Side-chain changes in an antibody Fv modelled against interleukin-5

This site on interleukin-5 from Notamacropus eugenii mixes aliphatic and aromatic side chains with glutamates, lysines and exposed loop backbone. A binder must cover the nonpolar surface while providing partners for the polar groups that it shields from water. All structures and binding outcomes described here are computational estimates, and none has been measured.

Target sequence: GIATGNPVSRLVTETLSLITAHRTLLIGNGTLRISIPDPQNHPLCIEEIFQGIETLKNQTAEENVVEKIFQNLSSLKGYITAKEKQCGGERRRVEQFLDYLEEFLRTINIEWNTEWTVES

Starting Fv: VH: QVQLVQSGAEVKKPGSSVKVSCKASGGTSNIFLLSWVRQAPGQGLEYLGWIFPLKGYTKYNEKFKGRVTITADKSTSTAYMELSSLRSEDTAVYYCARWGSLFFAGVPGKSYWGQGTMVTVSS VL: DVVMTQSPLSLPVTLGQPASISCRSSQSLVDSNGNTLLYWFQQRPGQSPRRLIYKASTRDSGVPDRFSGSGSGTDFTLKISRVEAEDVGVYYCMQSVQLILTFGQGTKLEIK

This is the structural model for those sequences.
């Protein structure tokens, strides 16, 4: 499983758990569309993710959950670099946005654990 | 712990291609962004490009775009840099290196360079 | 591309004296999260380069504290408080604020 006891892993694990536990309610009636960064335009464009979270917050009855996800992502941002690039992307269902967000989080966690598996 | 071990020296004729390998000890999961850099004799360091093997992302220095291809084989923890249409100016030591990642600028002690591969282009 | 300009290109120093190497970038090296993505590498004769400093001022593990990095924005300095014989080599700054990385020309440090 995901390693515990480091700040990035804790934030990723908590955020993934929030998404999993509330997935159906976050998806809602399935009519909302959110821009997903194009996976072929790397590195991943974190700003589009934050914009997507704001869009979701405005639609969902789960505002407290989305706010916690936003806060966790904001905390994660403090540990990672941001390389500026226009990414573009298509507007997709909330379900697909959540899939993208989960993959983004897992990628960060894999890199963190790889970088920190040997004593620093 | 992590070592980047490169293939041996090569002597090539102008117009041919070279493919340099870089094997990471410690498994595929330990190489998330791998850079290629060269150094002509008596000269400075010049960046060629990078690969993020987990997702297959690559980026190349425009100076070499069209001549350089960077690939990775995750099953063998090996990355490759191929430079085509070789010229005498391509004579250099070629390095693979990891000193940062897609999301992180660096972690203490997590900076690795291969031993270098001398590529000599002569007629 | 971000151009990295080092000075001096050649730096003879008396053993035990301080040394200072300048690096200037054509663009700010600060990312949108506030990180300064400037690295210093040392290449001893006959060896692969090694990282000394990342994020402009953070010393890598195992790097003696006589090495220090400073600066922000576009102007950066690597200082060695007391040069030792083992410090001979070529020093490079490098930016990683863009996807395509660039190095300075190198500064050759020699004991005079």
């Amino acid at each position: 499983g995901i390693a515990t006891g480091n700040p990035v892993s804790r934030l990723v694990t908590e955020t993934l758990s929030l998404i999993t536990a509330h997935r159906t309610l976050l998806i809602g009636n399935g009519t909302l569309r959110i821009s997903i960064p194009d996976p072929q335009n790397h590195p991943l464009c974190i700003e589009e993710i934050f914009q997507g979270i704001e869009t979701l917050k405005n639609q969902t009855a789960e505002e407290n959950v989305v706010e916690k996800i936003f806060q966790n992502l904001s905390s994660l941002k403090g540990y990672i670099t941001a390389k500026e690039k226009q990414c573009g992307g298509e507007r997709r269902r909330v379900e697909q946005f959540l899939d993208y967000l989960e993959e983004f989080l897992r990628t960060i966690n894999i890199e963190w654990n790889t970088e920190w598996t040997v004593e620093s | 712990q992590v070592q980047l071990v490169q293939s041996g020296a090569e002597v090539k004729k102008p117009g041919s291609s070279v493919k340099v390998s870089c094997k990471a000890s410690g498994g595929t999961s330990n190489i998330f962004l791998l850079s290629w850099v060269r150094q002509a004799p008596g000269q400075g360091l010049e960046y060629l490009g990078w690969i993020f093997p987990l997702k297959g992302y690559t980026k190349y220095n425009e100076k070499f775009k069209g001549r350089v291809t960077i690939t990775a084989d995750k099953s063998t923890s090996t990355a490759y840099m191929e430079l085509s249409s070789l010229r005498s100016e391509d004579t250099a030591v070629y390095y693979c290196a990891r000193w940062g990642s897609l999301f992180f600028a660096g972690v203490p002690g997590k900076s690795y360079w291969g031993q270098g591969t001398m590529v000599t282009v002569s007629s | 591309d971000v151009v990295m300009t080092q000075s001096p290109l050649s730096l003879p120093v008396t053993l035990g004296q301080p040394a200072s190497i300048s690096c200037r970038s054509s663009q700010s090296l600060v990312d949108s999260n506030g990180n300064t993505l400037l690295y210093w590498f040392q290449q001893r004769p006959g060896q692969s380069p090694r990282r000394l400093i990342y994020k402009a001022s953070t010393r890598d593990s195992g790097v003696p504290d006589r090495f220090s990095g400073s600066g922000s924005g576009t102007d950066f300095t690597l200082k060695i408080s007391r040069v030792e014989a083992e410090d001979v080599g070529v020093y490079y700054c490098m930016q990683s604020v863009q996807l395509i990385l660039t190095f300075g020309q190198g500064t050759k440090l020699e004991i005079k």

Binder residues are marked HC (heavy chain) or LC (light chain), and unmarked residues belong to the target. Numbering is sequential along each chain and follows no antibody scheme. Each step modifies the best design so far, called the template, and is compared with it.

In the starting model, HC Phe103 and HC Phe104 of CDR-H3 lie among the target's Ile80, Phe104, Ile108 and Trp112, while nearby loop atoms hydrogen-bond to Glu111. CDR-H2 meets Glu103 and Thr107, and CDR-L1 follows the backbone between Lys77 and Ala82.

Step 1 makes HC Leu102His in CDR-H3, where the leucine touches Pro43 and its backbone hydrogen-bonds to Glu111. Introducing the change decreases predicted affinity, and the template is retained. The histidine rests against Leu44, its backbone bond to Glu111 is absent, and the pose shifts. A rigid, polar ring may fit this position less well than an aliphatic chain.

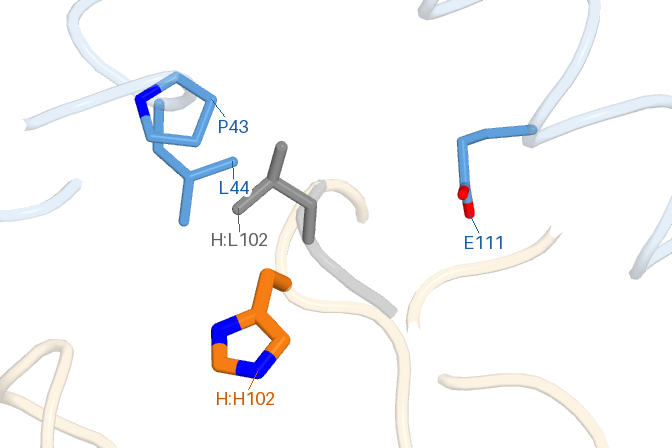
HC Leu102His is shown with the old side chain in gray, the new one in orange, and target residues Pro43, Leu44 and Glu111 in blue. In every panel, a dashed line is a polar contact in that particular model; some don't hold up in repeat predictions, and the text doesn't count them.

Step 2, HC Gly106Asp/Gly109Ile, replaces two CDR-H3 glycines that have no consistent contact with the target. Upon these changes, the complex is predicted to form slightly more readily, and the variant becomes the template. Neither new side chain engages the target steadily, although HC Phe104 now reaches Ile108 and HC Phe32 reaches Glu115. Replacing glycines may stiffen the loop, but the two contributions cannot be separated.

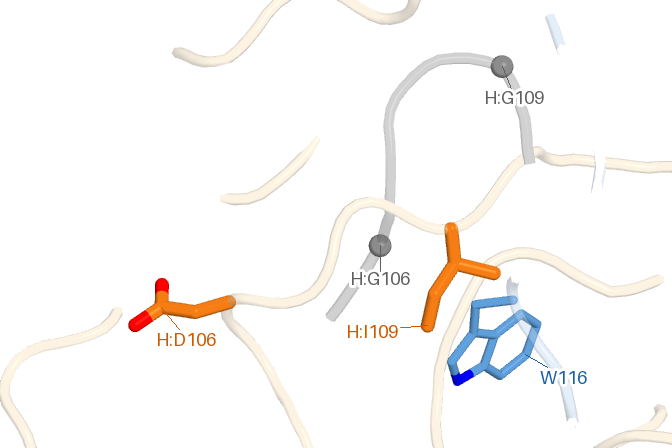
HC Gly106Asp/Gly109Ile is shown near Trp116, with the old binder superposed on the new pose.

Step 3 tests HC Leu54Trp/Arg98Val. The CDR-H2 leucine lies against Ile110, and the CDR-H3 arginine only grazes Glu115. Predicted binding strength seems lower than for the template, so neither change is kept. The tryptophan covers Thr107 and Ile110 and the valine meets Trp116, while HC Phe52 loses Glu111. The cost could come from the bulky indole or from removing a positive charge near an acidic surface.

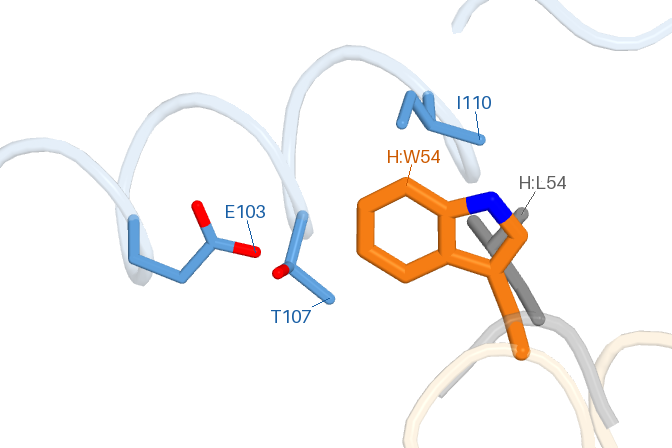
HC Leu54Trp is shown with Glu103, Thr107 and Ile110.

Step 4 makes HC Ile109Thr/Lys110Arg in CDR-H3, where the isoleucine has no steady partner and the lysine touches Glu119. In this variant, modelled recognition of the target is about the same, and the template stands. Neither new residue holds a target contact, but HC Arg98 gains a salt bridge to Glu119 and HC Asp106 replaces HC Val107 against Trp116. These exchanges may roughly cancel.

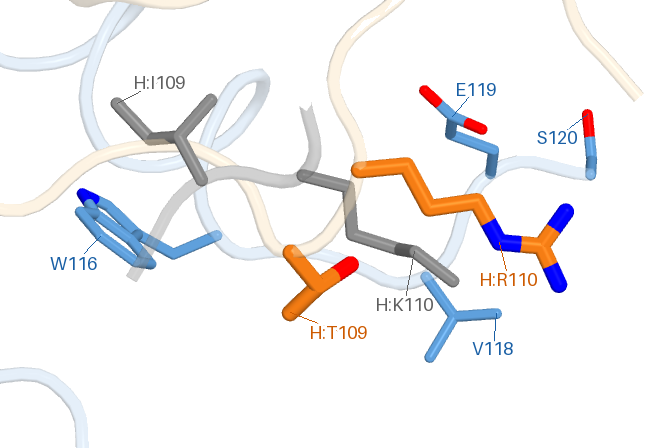
HC Ile109Thr/Lys110Arg is shown with Trp116, Val118, Glu119 and Ser120.

Step 5 combines HC Ile31Asn in CDR-H1 with LC Val97Ile in CDR-L3, whose original residues brush Glu115 and Lys83, respectively. Introducing the pair slightly increases predicted affinity, and both are carried forward. HC Asn31 settles against Ile110 and Thr114, whereas LC Ile97 remains at the edge of Lys83. The closer fit of the asparagine is a plausible cause, though it is not tested alone.

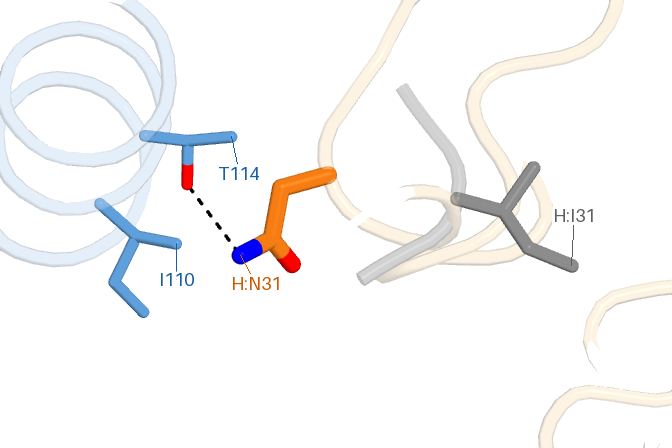
HC Ile31Asn is shown with Ile110 and Thr114, with the old binder superposed on the new pose.

Step 6 makes HC Ala105Pro/Ile109Tyr in CDR-H3. The alanine backbone hydrogen-bonds to Thr81, and the isoleucine lightly touches Glu115 and Glu119. The complex is expected to form about as readily, leaving the template unchanged. Proline, which has no amide hydrogen, loses the Thr81 bond and contacts Ile80, while the tyrosine lies along Glu119 and Ser120. The added surface contact may offset the missing bond.

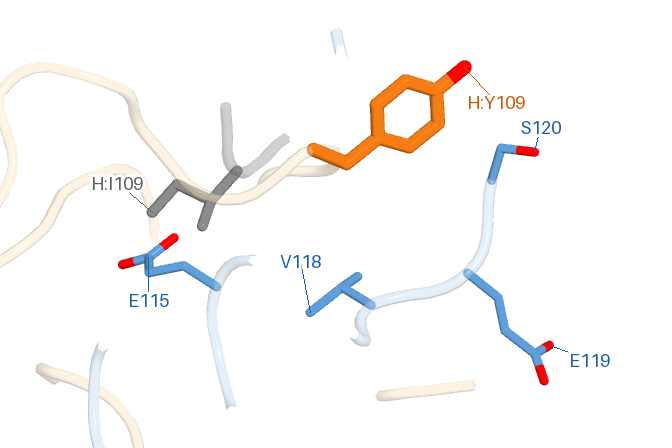
HC Ile109Tyr is shown with Glu115, Val118, Glu119 and Ser120.

Step 7, HC Phe52Leu/Ile109Thr, alters the same peripheral isoleucine and a CDR-H2 ring that rests on Thr107 and Glu111. Computed binding strength seems slightly lower than for the template, which is retained. The leucine scarcely reaches either residue, and the threonine touches Glu119. Since HC Ile109Thr was part of a neutral pair in step 4, loss of the broad aromatic face is the likelier cause.

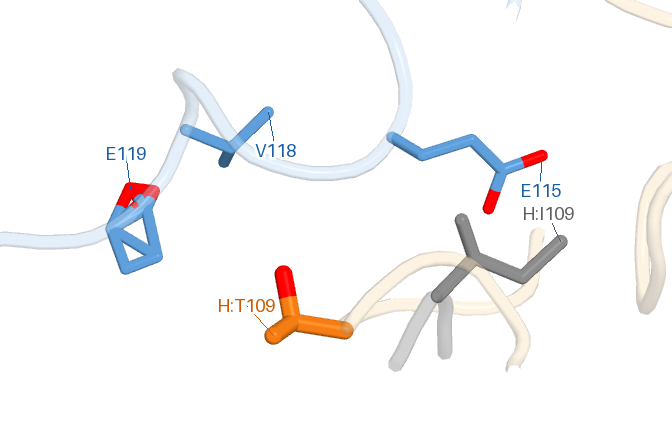
HC Ile109Thr is shown with Glu115, Val118 and Glu119.

Step 8 tests HC Asn31Tyr/Leu102Met. The asparagine contacts Ile110 and Thr114, while the leucine now touches Leu44 and bonds to Glu111 through its backbone. In this variant, predicted recognition is poorer, and both changes are dropped. The tyrosine keeps only Ile110. The methionine preserves the leucine's contacts and adds His42, but LC Leu99 loses Leu44 and LC Ser96 loses its bond to Lys83. Either longer side chain may displace neighbouring loops.

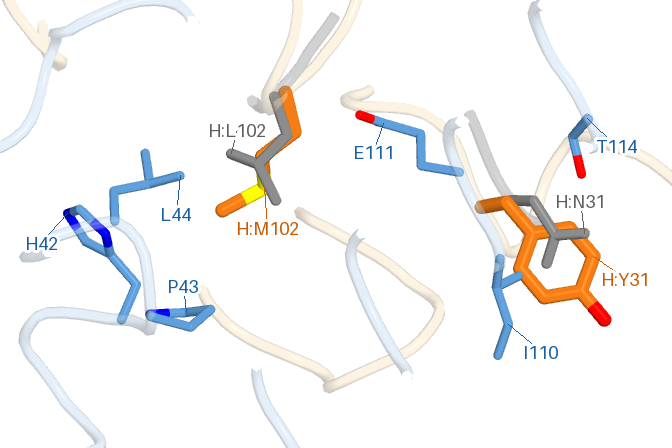
HC Asn31Tyr/Leu102Met is shown with His42, Pro43, Leu44, Ile110, Glu111 and Thr114.

Step 9 makes HC Leu54Gln/Pro108Asn, replacing the leucine beside Ile110 and a CDR-H3 proline in marginal contact with Glu115. Introducing both leaves predicted affinity essentially unchanged, and the template stays. The glutamine still touches Ile110, and the asparagine meets Trp116. The methylene groups of glutamine may supply much the same contact as leucine.

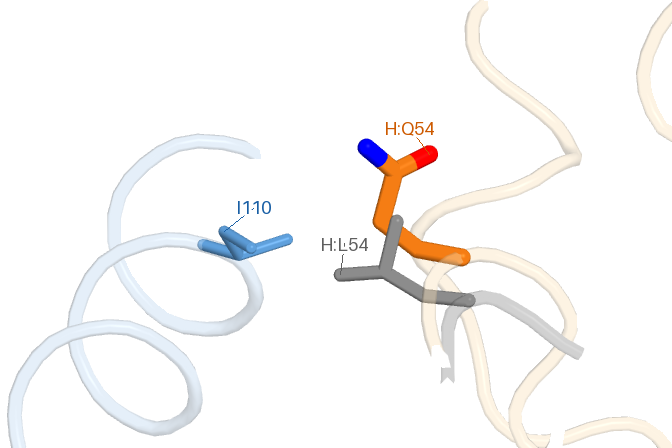
HC Leu54Gln is shown with Ile110.

Step 10 makes HC Ser29Phe/Leu54Tyr. The CDR-H1 serine has no stable target contact, and the leucine touches only Ile110. Upon these changes, the modelled complex forms more readily, and the variant becomes the template. HC Tyr54 spans Thr107 and Ile110 and hydrogen-bonds to Glu103, whereas HC Phe29 finds no steady partner. A ring tipped with a hydroxyl appears suited to a helix face bordered by a carboxylate, although an indirect effect of HC Phe29 remains possible.

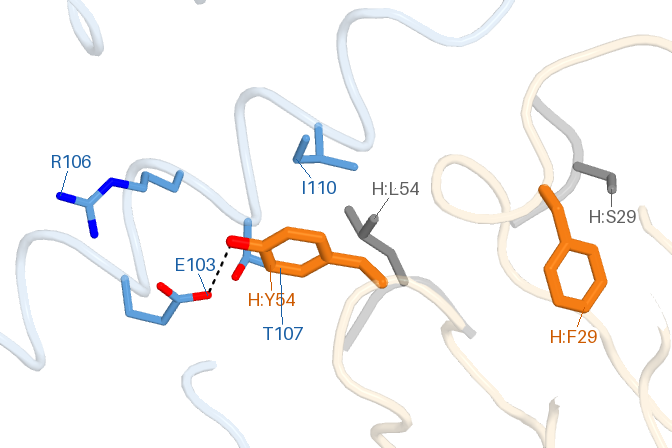
HC Ser29Phe/Leu54Tyr is shown with Glu103, Arg106, Thr107 and Ile110.

Step 11, HC Tyr54Glu/Ile109Thr, replaces that tyrosine, with its bond to Glu103, and an isoleucine that now lies along Glu115, Trp116, Thr117 and Glu119. Predicted binding strength seems lower than for the template, and the variant is set aside. The glutamate retains only Ile110, and the threonine bonds to the Thr117 backbone. Exchanging a hydrogen-bond donor for a negative charge near Glu103 is probably unfavourable, and the lost isoleucine contacts may add to the cost.

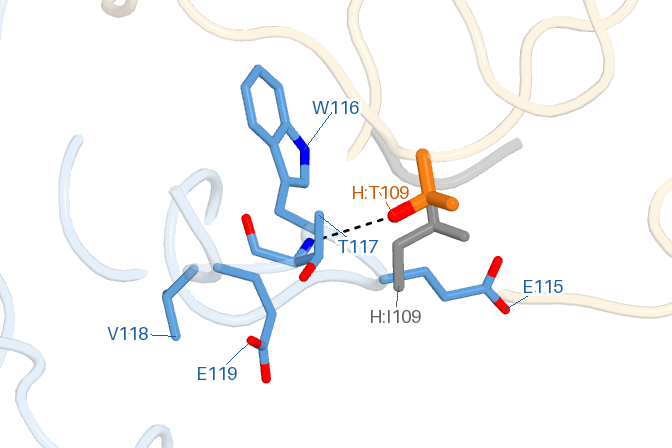
HC Ile109Thr is shown with the target segment from Glu115 to Glu119.

Step 12 makes HC Trp99Ile at a CDR-H3 position with no persistent target contact. In this variant, predicted recognition is better, and the change enters the template. The isoleucine also lacks a steady partner, but HC Leu102 gains contact with Glu111 and the HC Phe104 backbone bonds to Lys83, while some other contacts lapse. Direct contacts do not explain the gain; a smaller residue may let the loop settle differently.

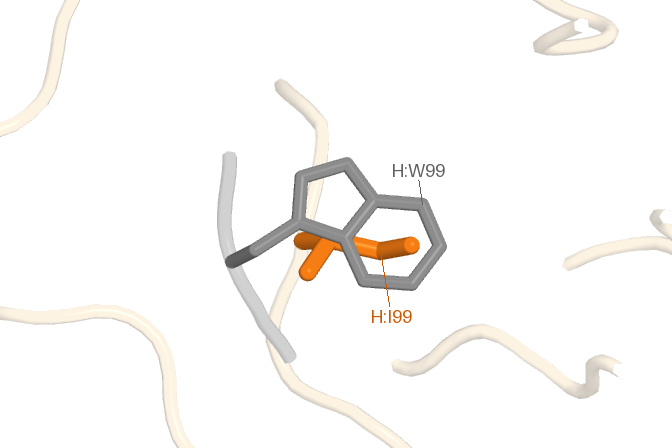
HC Trp99Ile is shown, with no target residue close enough to be drawn.

Step 13 pairs HC Pro108His with LC Leu37Tyr. The proline now rests against Glu115, and the CDR-L1 leucine skims Thr81 and Lys83. Introducing the pair decreases computed affinity, so the template is kept. The histidine hydrogen-bonds to Glu119 and the tyrosine presses against Thr81 and Lys83, but the pose shifts, separating HC Trp50 from Leu44 and breaking the bond from HC Tyr57 to Glu103. The local gains seem to come at the expense of CDR-H2.

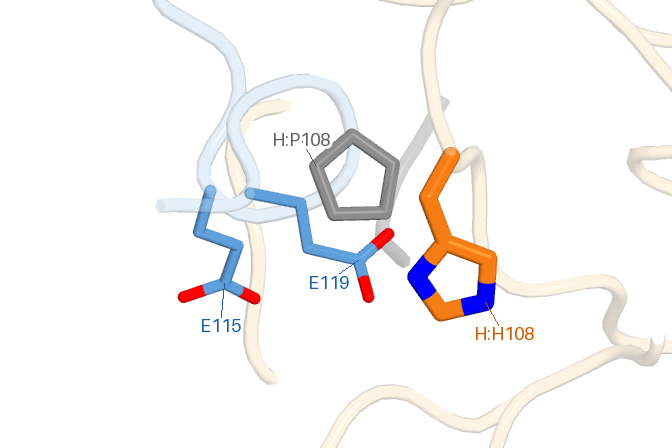
HC Pro108His is shown with Glu115 and Glu119.

Step 14 makes HC Phe104Val. This CDR-H3 phenylalanine contacts Ile80, Glu111 and Trp112, and its backbone bonds to Lys83. Upon the change, the complex is predicted to form about as readily, and the template stands. The valine touches Trp112 and Trp116, and HC Asn31 gains a hydrogen bond to Thr114. A smaller hydrophobic group apparently suffices, despite the ring's extensive contacts.

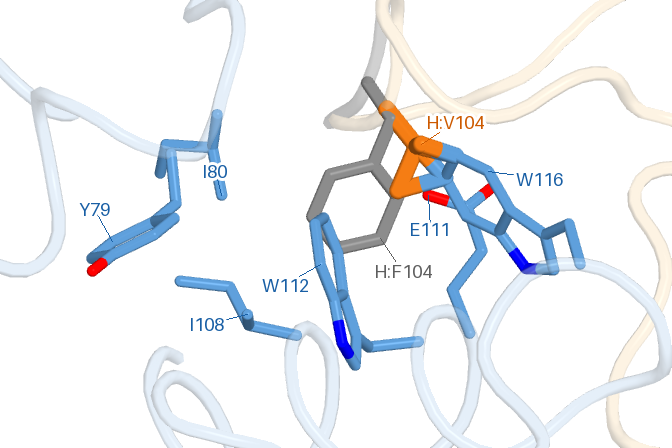
HC Phe104Val is shown with Tyr79, Ile80, Ile108, Glu111, Trp112 and Trp116.

Step 15 combines HC Asn31Ser with LC Gln98Arg. The asparagine touches Ile110 and Thr114 and bonds to the Ile110 backbone, while the CDR-L3 glutamine just reaches Lys83 and Lys85. Modelled binding strength seems slightly lower than for the template, and neither change is kept. The serine hydrogen-bonds to Thr114 instead of Ile110, and the arginine places a positive charge near Lys85. Either the altered bonding or charge repulsion could account for the small loss.

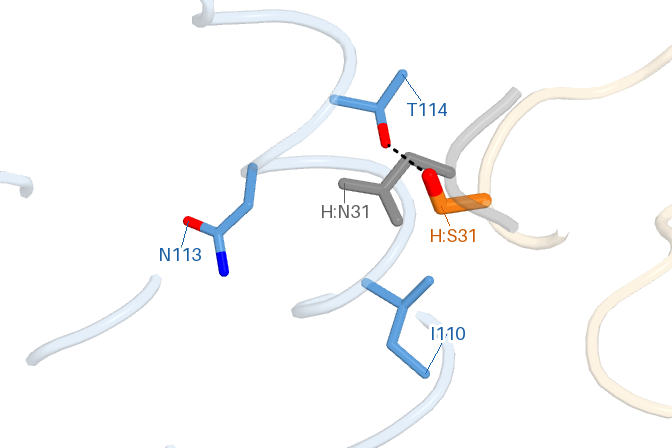
HC Asn31Ser is shown with Ile110, Asn113 and Thr114.

Step 16, LC Ser96Asp/Gln98Arg, replaces the same glutamine and a CDR-L3 serine whose backbone bonds to Lys83. In this variant, predicted recognition is intact but no better, so the template remains. The aspartate keeps the backbone bond and adds a salt bridge to Lys83, while the arginine again sits close to Lys85. Attraction at one lysine may balance repulsion at the other.

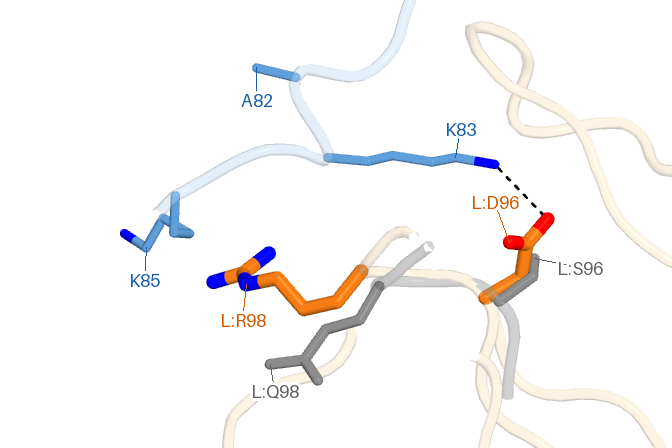
LC Ser96Asp/Gln98Arg is shown with Ala82, Lys83 and Lys85.

Step 17 makes HC Tyr54Leu alone, removing a side chain that touches Glu103 and Ile110 and hydrogen-bonds to the former. Introducing leucine greatly decreases predicted affinity, and the tyrosine is retained. The leucine contacts only Ile110, HC Phe52 loses Ile110 and Glu111, and HC Lys55 no longer lies against Glu103. This isolates the value of HC Tyr54 and suggests that it also helps to seat its CDR-H2 neighbours.

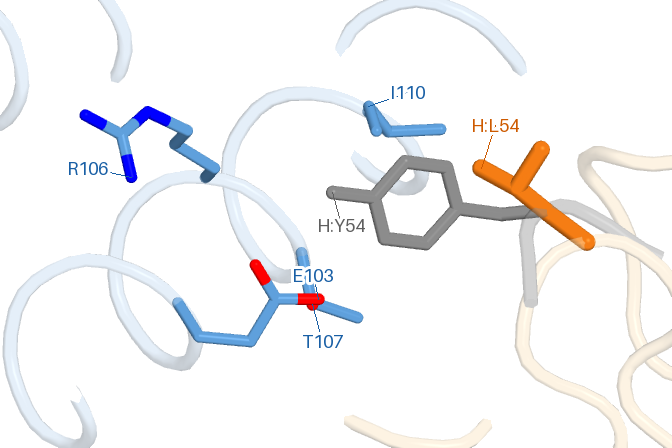
HC Tyr54Leu is shown with Glu103, Arg106, Thr107 and Ile110.

The best design overall is the template from step 12, carrying HC Ser29Phe/Ile31Asn/Leu54Tyr/Trp99Ile/Gly106Asp/Gly109Ile and LC Val97Ile. Its predicted binding is far better than that of the starting Fv, and its interface is modelled with confidence.

Final Fv: VH: QVQLVQSGAEVKKPGSSVKVSCKASGGTFNNFLLSWVRQAPGQGLEYLGWIFPYKGYTKYNEKFKGRVTITADKSTSTAYMELSSLRSEDTAVYYCARIGSLFFADVPIKSYWGQGTMVTVSS VL: DVVMTQSPLSLPVTLGQPASISCRSSQSLVDSNGNTLLYWFQQRPGQSPRRLIYKASTRDSGVPDRFSGSGSGTDFTLKISRVEAEDVGVYYCMQSIQLILTFGQGTKLEIK

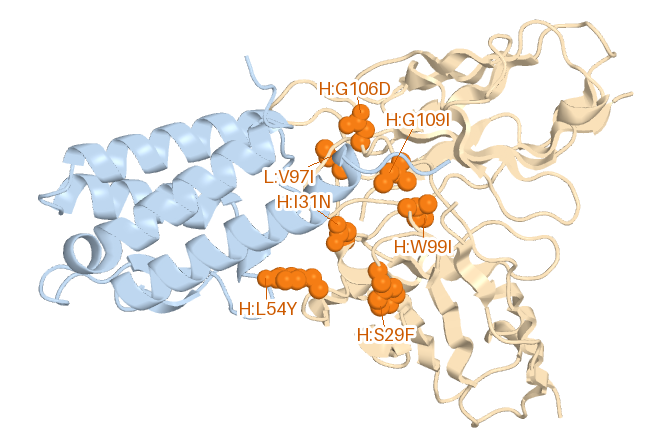
The final complex is shown with the target in pale blue, the binder in pale orange, and side chains that differ from the start as orange spheres.

Against this target, the predictions favour an aromatic CDR-H2 along the helix face formed by Glu103, Thr107, Ile110 and Glu111. The clearest preference is for HC Tyr54, which combines nonpolar contact with a hydrogen bond to Glu103. Leucine there is much poorer, and paired changes containing tryptophan or glutamate also lose ground. HC Phe52 seems to benefit from its ring, while HC Lys55 and HC Tyr57, both left unvaried, give Glu103 further polar partners.

In CDR-H3, the models favour HC Leu102 beside Leu44 and isoleucine over tryptophan at HC position 99, away from direct contact. HC Phe103, also unvaried, occupies the hydrophobic centre, whereas HC position 104 accepts either phenylalanine or valine. Support is weaker for a compact polar residue at HC position 31 and for replacing the glycines at HC positions 106 and 109, because these changes come only in pairs. LC Asp31, LC Asn33 and LC Ser96 supply hydrogen bonds to the stretch from Lys77 to Lys83.

The predictions suggest avoiding negative charge beside Glu103 and, more tentatively, positive charge beside Lys85. They also disfavour changes that add local contacts while shifting the pose or loosening the hold of CDR-H2 on the helix.